# A nanobody against 2-amino-4-hydroxy-6-hydroxymethyldihydropteridine pyrophosphokinase

The target is 2-amino-4-hydroxy-6-hydroxymethyldihydropteridine pyrophosphokinase from Bacteroidales.

Target sequence: MKEVVLSVASNVENRREKMVAAMDWLTGVLAPLRSSMLYTTTALHGDSTYLNAVAQGYTDVPLEQLNALLKQHEIAEGRTEEMRARKQVPIDIDIVIYDGEILRPNDYNQAFFQKGWKEIGS

Starting nanobody, numbered sequentially along the chain: QVQLVESGGGLVQAGGSLRLSCAASGRTSSIDAMGWFRQAQGKEREFVATIRWSDGRTYYTNSVKGRFTISRDDATNTVYLQMNSLKPEDTAIYYCAAFAFVYDDDDEDIFIRDYWGQGTQVTVSS

Co-folded model of the target and the binder:
């Protein structure tokens, strides 16, 4: 089993519902799963309010297959080209760390990730 | 909120068996999974096995498949690890872990928190 760390985010009107549903779904994807609390971040010059969380768990699924599964779930939860054009994110679930390798160093270094990651790491 | 008590560790000869147990108490109705992790001296803590509470699905690290069996007793909120065909490389401190949903009073915030036992030493002599 490989350790995986995910960044989870939503900025739509029902973002809390989307985040709760994502966490519940992720308990069937990673085994076991733990997560930070939900926390808010905002864009510097906008009214985009994100709910964020960091989730950590284990998988025997290869990286490419796991990423495809997460992508399919994002689409099933409402990711469309129209929503992207409006900068609306029903749910994003990104692999930040896979088996100790930081795959998204820009995300890893951001406050929206580090806040949740520090909560889990204690 | 969740308290974990391990038992069953000790010294055993290679090829031998041990059975670990871990009893959960407190707010156990929100447990999603329980399992075992281990830490050998000078190494990082590693995943060993978990069992999902809702459906009893089990997950194992590759090095223990076919030798270790995780099981549960729902009535006592207890998880067991049957360790067979033990090898010197299985020597470690074994930690019980529980992963539970945590809700605030208004049910608006939800997350999954990990809880840990104190650890029990397993030593496999060659």
């Amino acid at each position: 089993m490989k350790e995986v760390v995910l960044s989870v985010a939503s900025n739509v009107e029902n973002r809390r519902e989307k985040m709760v549903a994502a966490m519940d779904w992720l308990t069937g994807v990673l085994a076991p799963l733990r997560s930070s609390m939900l926390y808010t971040t905002t864009a510097l010059h906008g009214d985009s309010t994100y709910l964020n969380a960091v989730a950590q768990g284990y998988t025997d699924v290869p990286l490419e297959q796991l990423n495809a599964l997460l992508k399919q779930h994002e689409i099933a939860e409402g990711r469309t080209e129209e929503m992207r054009a409006r900068k609306q994110v029903p749910i994003d679930i990104d692999i930040v760390i896979y088996d100790g390798e930081i795959l998204r160093p820009n995300d890893y270094n951001q406050a929206f990730f580090q806040k949740g990651w520090k909560e889990i790491g204690s | 909120q969740v308290q974990l008590v391990e038992s069953g560790g000790g010294l055993v000869q290679a090829g031998g068996s041990l059975r670990l147990s871990c009893a959960a108490s407190g707010r156990t109705s929100s447990i999603d999974a329980m399992g075992w992790f281990r830490q050998a001296q000078g190494k990082e803590r590693e995943f060993v096995a978990t069992i999902r509470w809702s459906d009893g699905r089990t997950y194992y690290t590759n090095s223990v498949k076919g030798r270790f069996t995780i099981s549960r007793d729902d009535a006592t909120n207890t998880v067991y690890l049957q360790m067979n065909s033990l090898k010197p490389e299985d020597t470690a401190i074994y930690y019980c872990a529980a992963f539970a949903f945590v809700y605030d009073d208004d049910d608006e915030d939800i997350f999954i928190r990990d809880y840990w036992g104190q650890g029990t030493q397993v030593t496999v002599s060659s």

All structures and binding effects here are computed, and would need experiments to confirm them.

## The helix around the target's Thr27

The first variant changes the nanobody's Phe101 to Val in CDR3, and it is a much poorer predicted binder than the starting design. The phenyl ring lies against Thr27 on a target helix, whereas with valine the nanobody finds no reliable docking position. A short, branched side chain probably cannot cover the same surface.

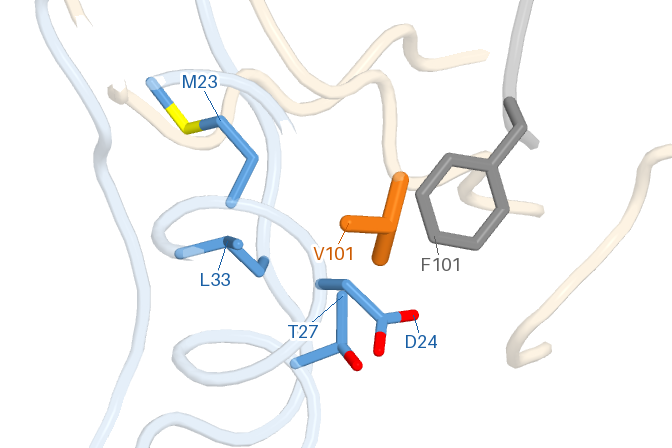
Phe101 to Val, overlaid on the earlier pose near the target's Met23, Asp24, Thr27 and Leu33, with the old side chain gray, the new one orange and target residues blue. Dashes in these pictures mark polar contacts in a single prediction; the text goes by what most predictions agree on, which may be fewer bonds.

Changing Asp32 to Lys in CDR1 also has a strongly negative predicted effect. The aspartate touches the same target Thr27, and the lysine variant has no dependable pose. The substitution reverses the charge and lengthens the side chain, but a simple contact with a neutral threonine does not explain so large a loss.

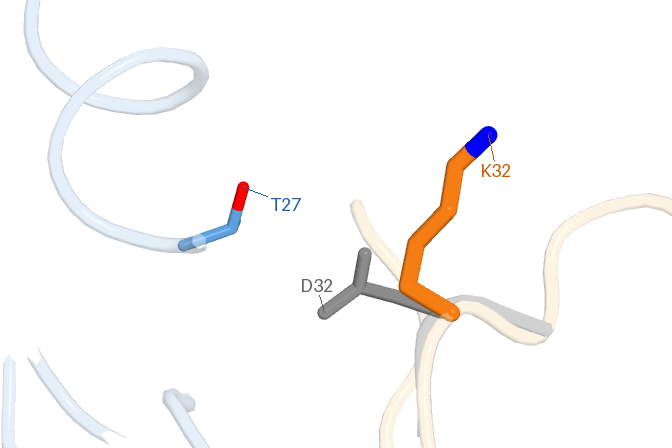
Asp32 to Lys, overlaid on the earlier pose beside the target's Thr27.

## CDR3 along the strand and helix

With Ile112 to Asp in CDR3, the nanobody comes out far behind in the prediction. Ile112 rests on Leu33 and Arg34 of a target strand, while its main chain hydrogen-bonds to the target's Ser35. Aspartate could in principle keep those backbone bonds, yet no convincing complex emerges. The likely problem is a charge placed where a hydrophobic side chain sat.

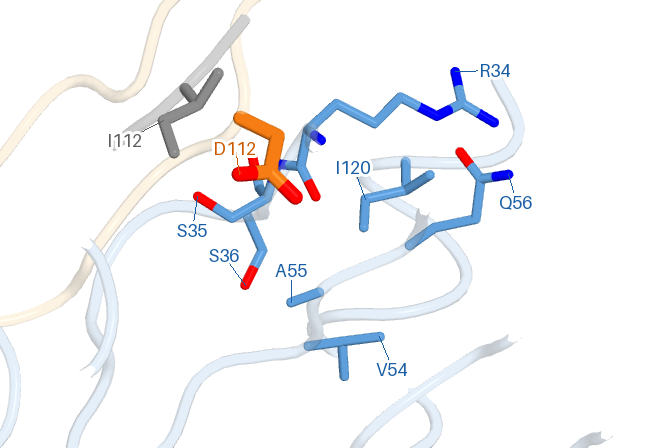
Ile112 to Asp, overlaid on the earlier pose near the target's Arg34, Ser35 and Ser36.

Asp114 to Glu, further along CDR3, is expected to reduce affinity sharply. The aspartate lies against the target's Arg34 and forms a salt bridge with it. Glutamate keeps the charge but leaves the binding mode uncertain, which suggests that an extra methylene puts the carboxylate in an awkward place.

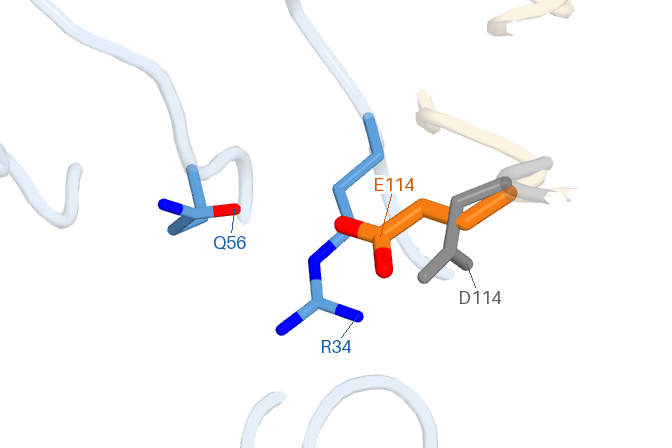
Asp114 to Glu, overlaid on the earlier pose with the target's Arg34 and Gln56.

Back at position 101 of the nanobody, Phe101 to Leu gives a far poorer predicted binder. Leucine is larger than valine and still hydrophobic, but again the ring's contact with the target's Thr27 gives way to an unsettled pose. Together, the two variants suggest that this patch of helix needs a broad, flat side chain.

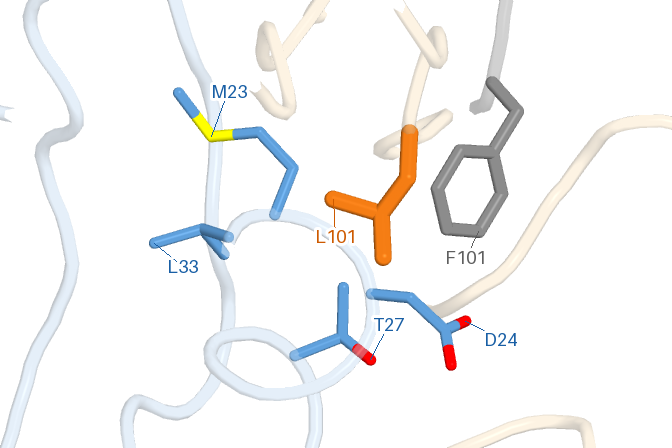
Phe101 to Leu, overlaid on the earlier pose near the target's Met23, Asp24, Thr27 and Leu33.

The predicted effect of Asp114 to Gln in the nanobody is heavily negative. Glutamine has glutamate's length without its charge, so it cannot replace the salt bridge to the target's Arg34, and the variant has no trustworthy placement.

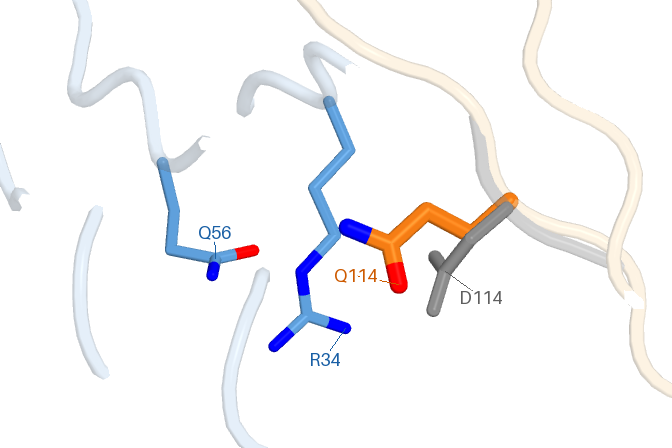
Asp114 to Gln, overlaid on the earlier pose with the target's Arg34 and Gln56.

Substituting Ile112 to Gln likewise leaves the nanobody far behind in the prediction. The isoleucine's fit against the target's Leu33 and Arg34 is not replaced by any well-defined arrangement. Since a neutral amide fares badly too, the trouble with aspartate was probably more than charge: this site seems to need a nonpolar side chain. The starting design remains the running best.

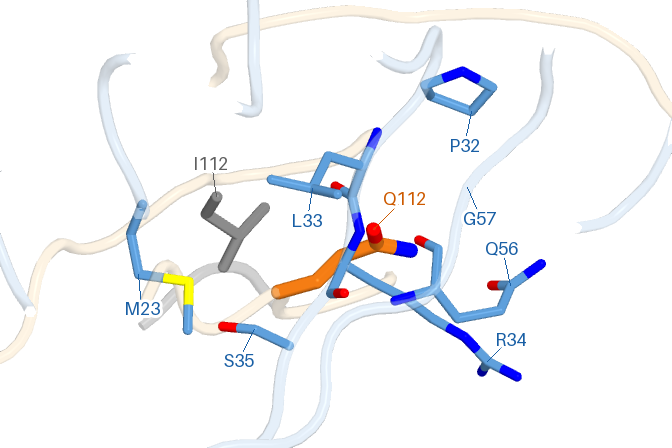
Ile112 to Gln, overlaid on the earlier pose near the target's Met23, Leu33, Arg34 and Ser35.

## Around the target's Pro32 and Val20

Thr50 to Val in CDR2 is expected to enhance affinity, and this variant becomes the running best. Both side chains sit against the target's Pro32, so the contact partner is unchanged. Valine has nearly the shape of threonine, with a methyl in place of the hydroxyl, and that plausibly suits the nonpolar proline ring better.

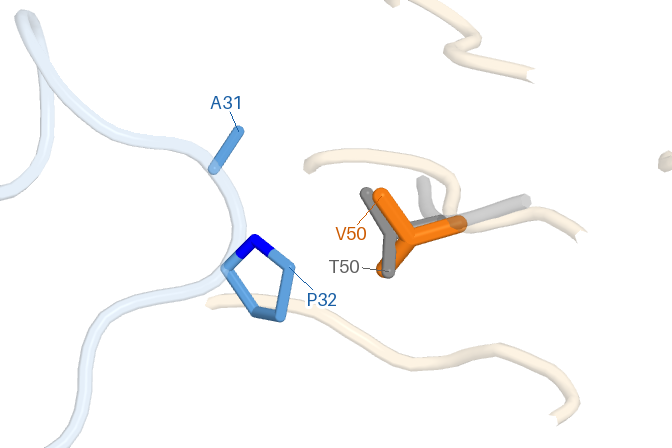
Thr50 to Val beside the target's Ala31 and Pro32.

Adding Ile110 to Phe in CDR3 yields a better predicted binder again. Isoleucine touches Val20 on the target helix, while phenylalanine keeps that contact and also reaches Met23. Meanwhile the nanobody's neighboring Asp109 loses its salt bridge to the target's Arg16, so the wider hydrophobic contact appears to outweigh that ion pair. The running best now carries Val50 and Phe110.

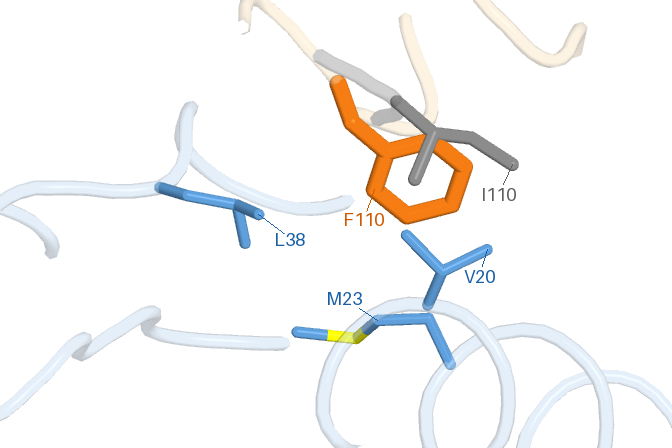
Ile110 to Phe among the target's Val20, Met23 and Leu38.

## The strand at the target's Arg34

On this background, Phe99 to Thr in CDR3 has a large negative predicted effect. The ring lies across the target's Pro32 and Arg34, and with threonine the nanobody no longer settles convincingly on the target. A small polar side chain presumably leaves much of that surface uncovered.

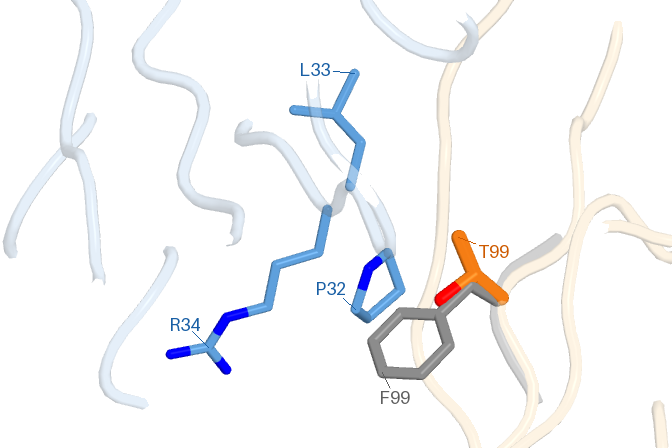
Phe99 to Thr, overlaid on the earlier pose with the target's Pro32, Leu33 and Arg34.

Ile112 to Gln, now made in the nanobody with Val50 and Phe110, again comes out far behind in the prediction. Isoleucine still packs against the target's Leu33 and Arg34 and bonds through its backbone to Ser35, while glutamine still gives no reliable pose. The gains elsewhere do not make up for it.

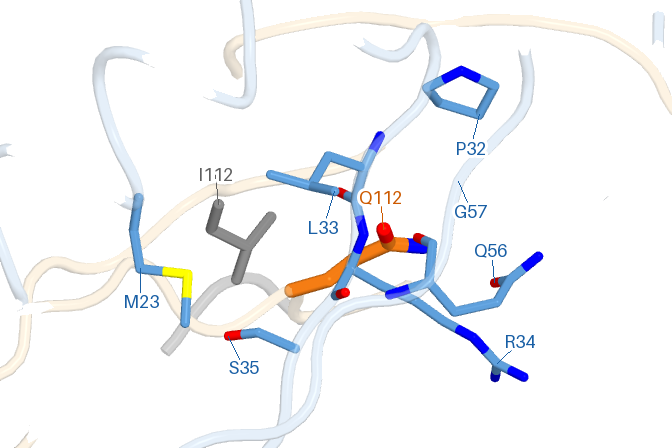
Ile112 to Gln, overlaid on the earlier pose near the target's Met23, Leu33, Arg34 and Ser35.

The nanobody with Phe99 to Tyr is a much poorer predicted binder than the running best. Tyrosine retains the ring that covers the target's Pro32 and Arg34, yet the docking becomes uncertain. There may be no room or partner for its hydroxyl. Taken with threonine, this points to a site that wants a large, entirely nonpolar side chain.

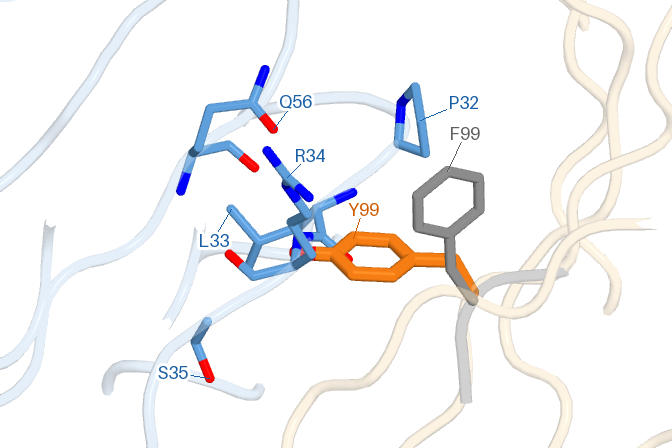
Phe99 to Tyr, overlaid on the earlier pose near the target's Pro32, Arg34, Ser35 and Gln56.

Asp114 to Ser in the nanobody is expected to reduce affinity greatly. Here there is a pose to inspect: serine still touches the target's Arg34, but the salt bridge is gone. Serine is short but neutral, glutamate is charged but long, and glutamine is both long and neutral. The simplest reading is that this position needs aspartate's charge and its reach together.

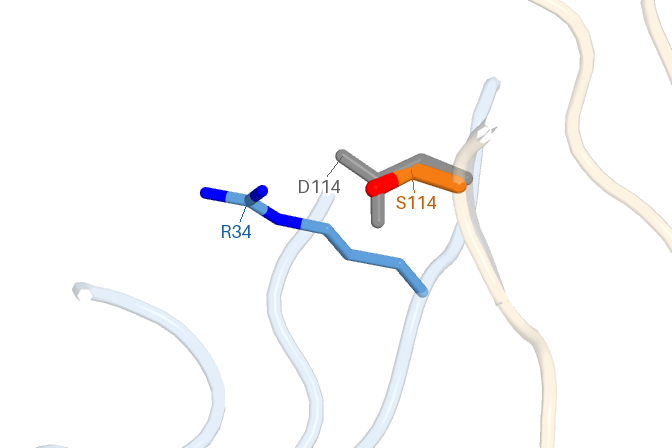
Asp114 to Ser beside the target's Arg34.

## Along the target's backbone

For Arg52 to Tyr in CDR2, the predicted effect is strongly negative. In the running best, the arginine hydrogen-bonds to the backbone of the target's Thr27 and Gly28, at the end of the helix. The tyrosine variant cannot be placed with confidence. A flexible, positively charged side chain is well suited to the exposed carbonyls of a helix end, and a rigid phenol probably cannot stand in for it.

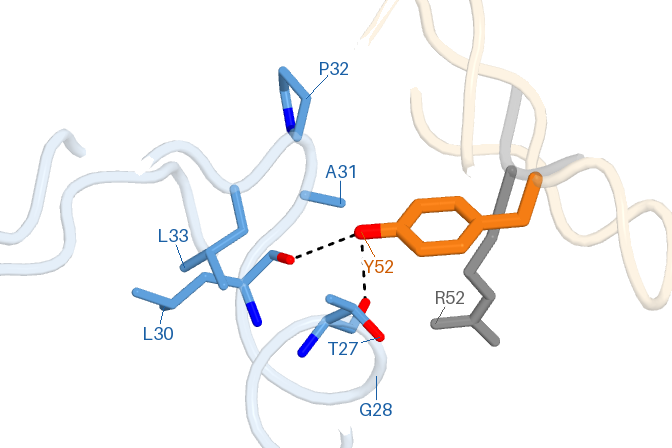
Arg52 to Tyr, overlaid on the earlier pose near the target's Thr27, Gly28, Leu30 and Ala31.

Asp109 to Asn in CDR3 comes out ahead in the prediction and is carried forward. Having lost its salt bridge when Phe110 came in, the aspartate only rests against Met37 in a target loop. Asparagine keeps that contact, extends to Leu38 and hydrogen-bonds to the backbone of Leu38. The gain plausibly comes from trading an unpaired charge for a similarly sized amide that can donate a hydrogen bond.

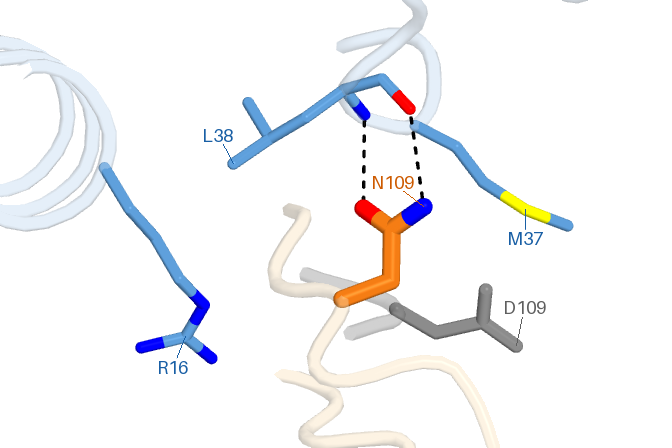
Asp109 to Asn with the target's Arg16, Met37 and Leu38.

## The whole interface

The best design overall combines Thr50 to Val, Ile110 to Phe and Asp109 to Asn. It is a far better predicted binder than the starting nanobody, and its interface is modelled with confidence.

Final sequence: QVQLVESGGGLVQAGGSLRLSCAASGRTSSIDAMGWFRQAQGKEREFVAVIRWSDGRTYYTNSVKGRFTISRDDATNTVYLQMNSLKPEDTAIYYCAAFAFVYDDDDENFFIRDYWGQGTQVTVSS

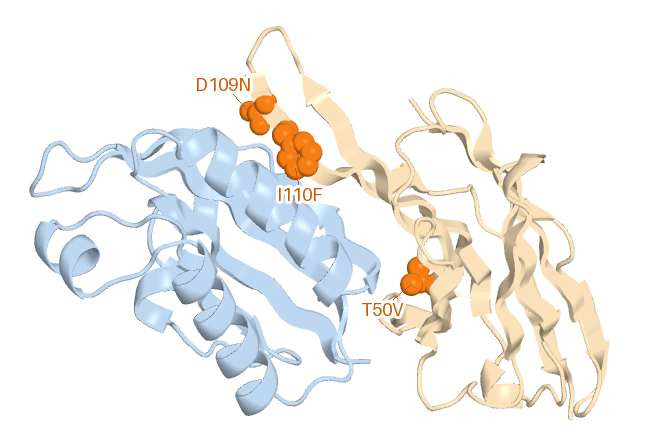
The final complex, with the target pale blue, the nanobody pale orange and the side chains of Thr50 to Val, Asp109 to Asn and Ile110 to Phe as orange spheres.

The predictions favor a binder that covers the target's strand from Pro32 to Ser35 with closely fitted side chains. On the nanobody, that means nonpolar Val50 and Phe99 over the proline, hydrophobic Ile112 beside the backbone bonds to Ser35, and a short acid, Asp114, paired with Arg34. Along the target helix, they favor aromatic rings at binder positions 101 and 110, against Thr27 and against Val20 and Met23 respectively. They also favor keeping the binder's Asp32, with Arg52 bonding to the helix end. Once Phe110 is present, a neutral amide at 109 suits the target's Met37 and Leu38.

Other contacts in the final model go untested by substitution. The nanobody's Phe37, Phe47 and Tyr59 cover the patch formed by the target's Met1, Ala31, Pro32 and Tyr58. Its Glu108 meets the target's Arg16, Phe111 lies on Ser36 and Met37, and Lys65 forms a salt bridge with Asp60.

On the binder, the predictions argue against polar side chains at 99 or 112, smaller aliphatic ones at 101, lysine at 32, tyrosine at 52, and a longer or neutral side chain at 114. Even conservative changes at 99 and 114 are computed to be costly. The predicted gains come from keeping these anchors and refining the contacts around them.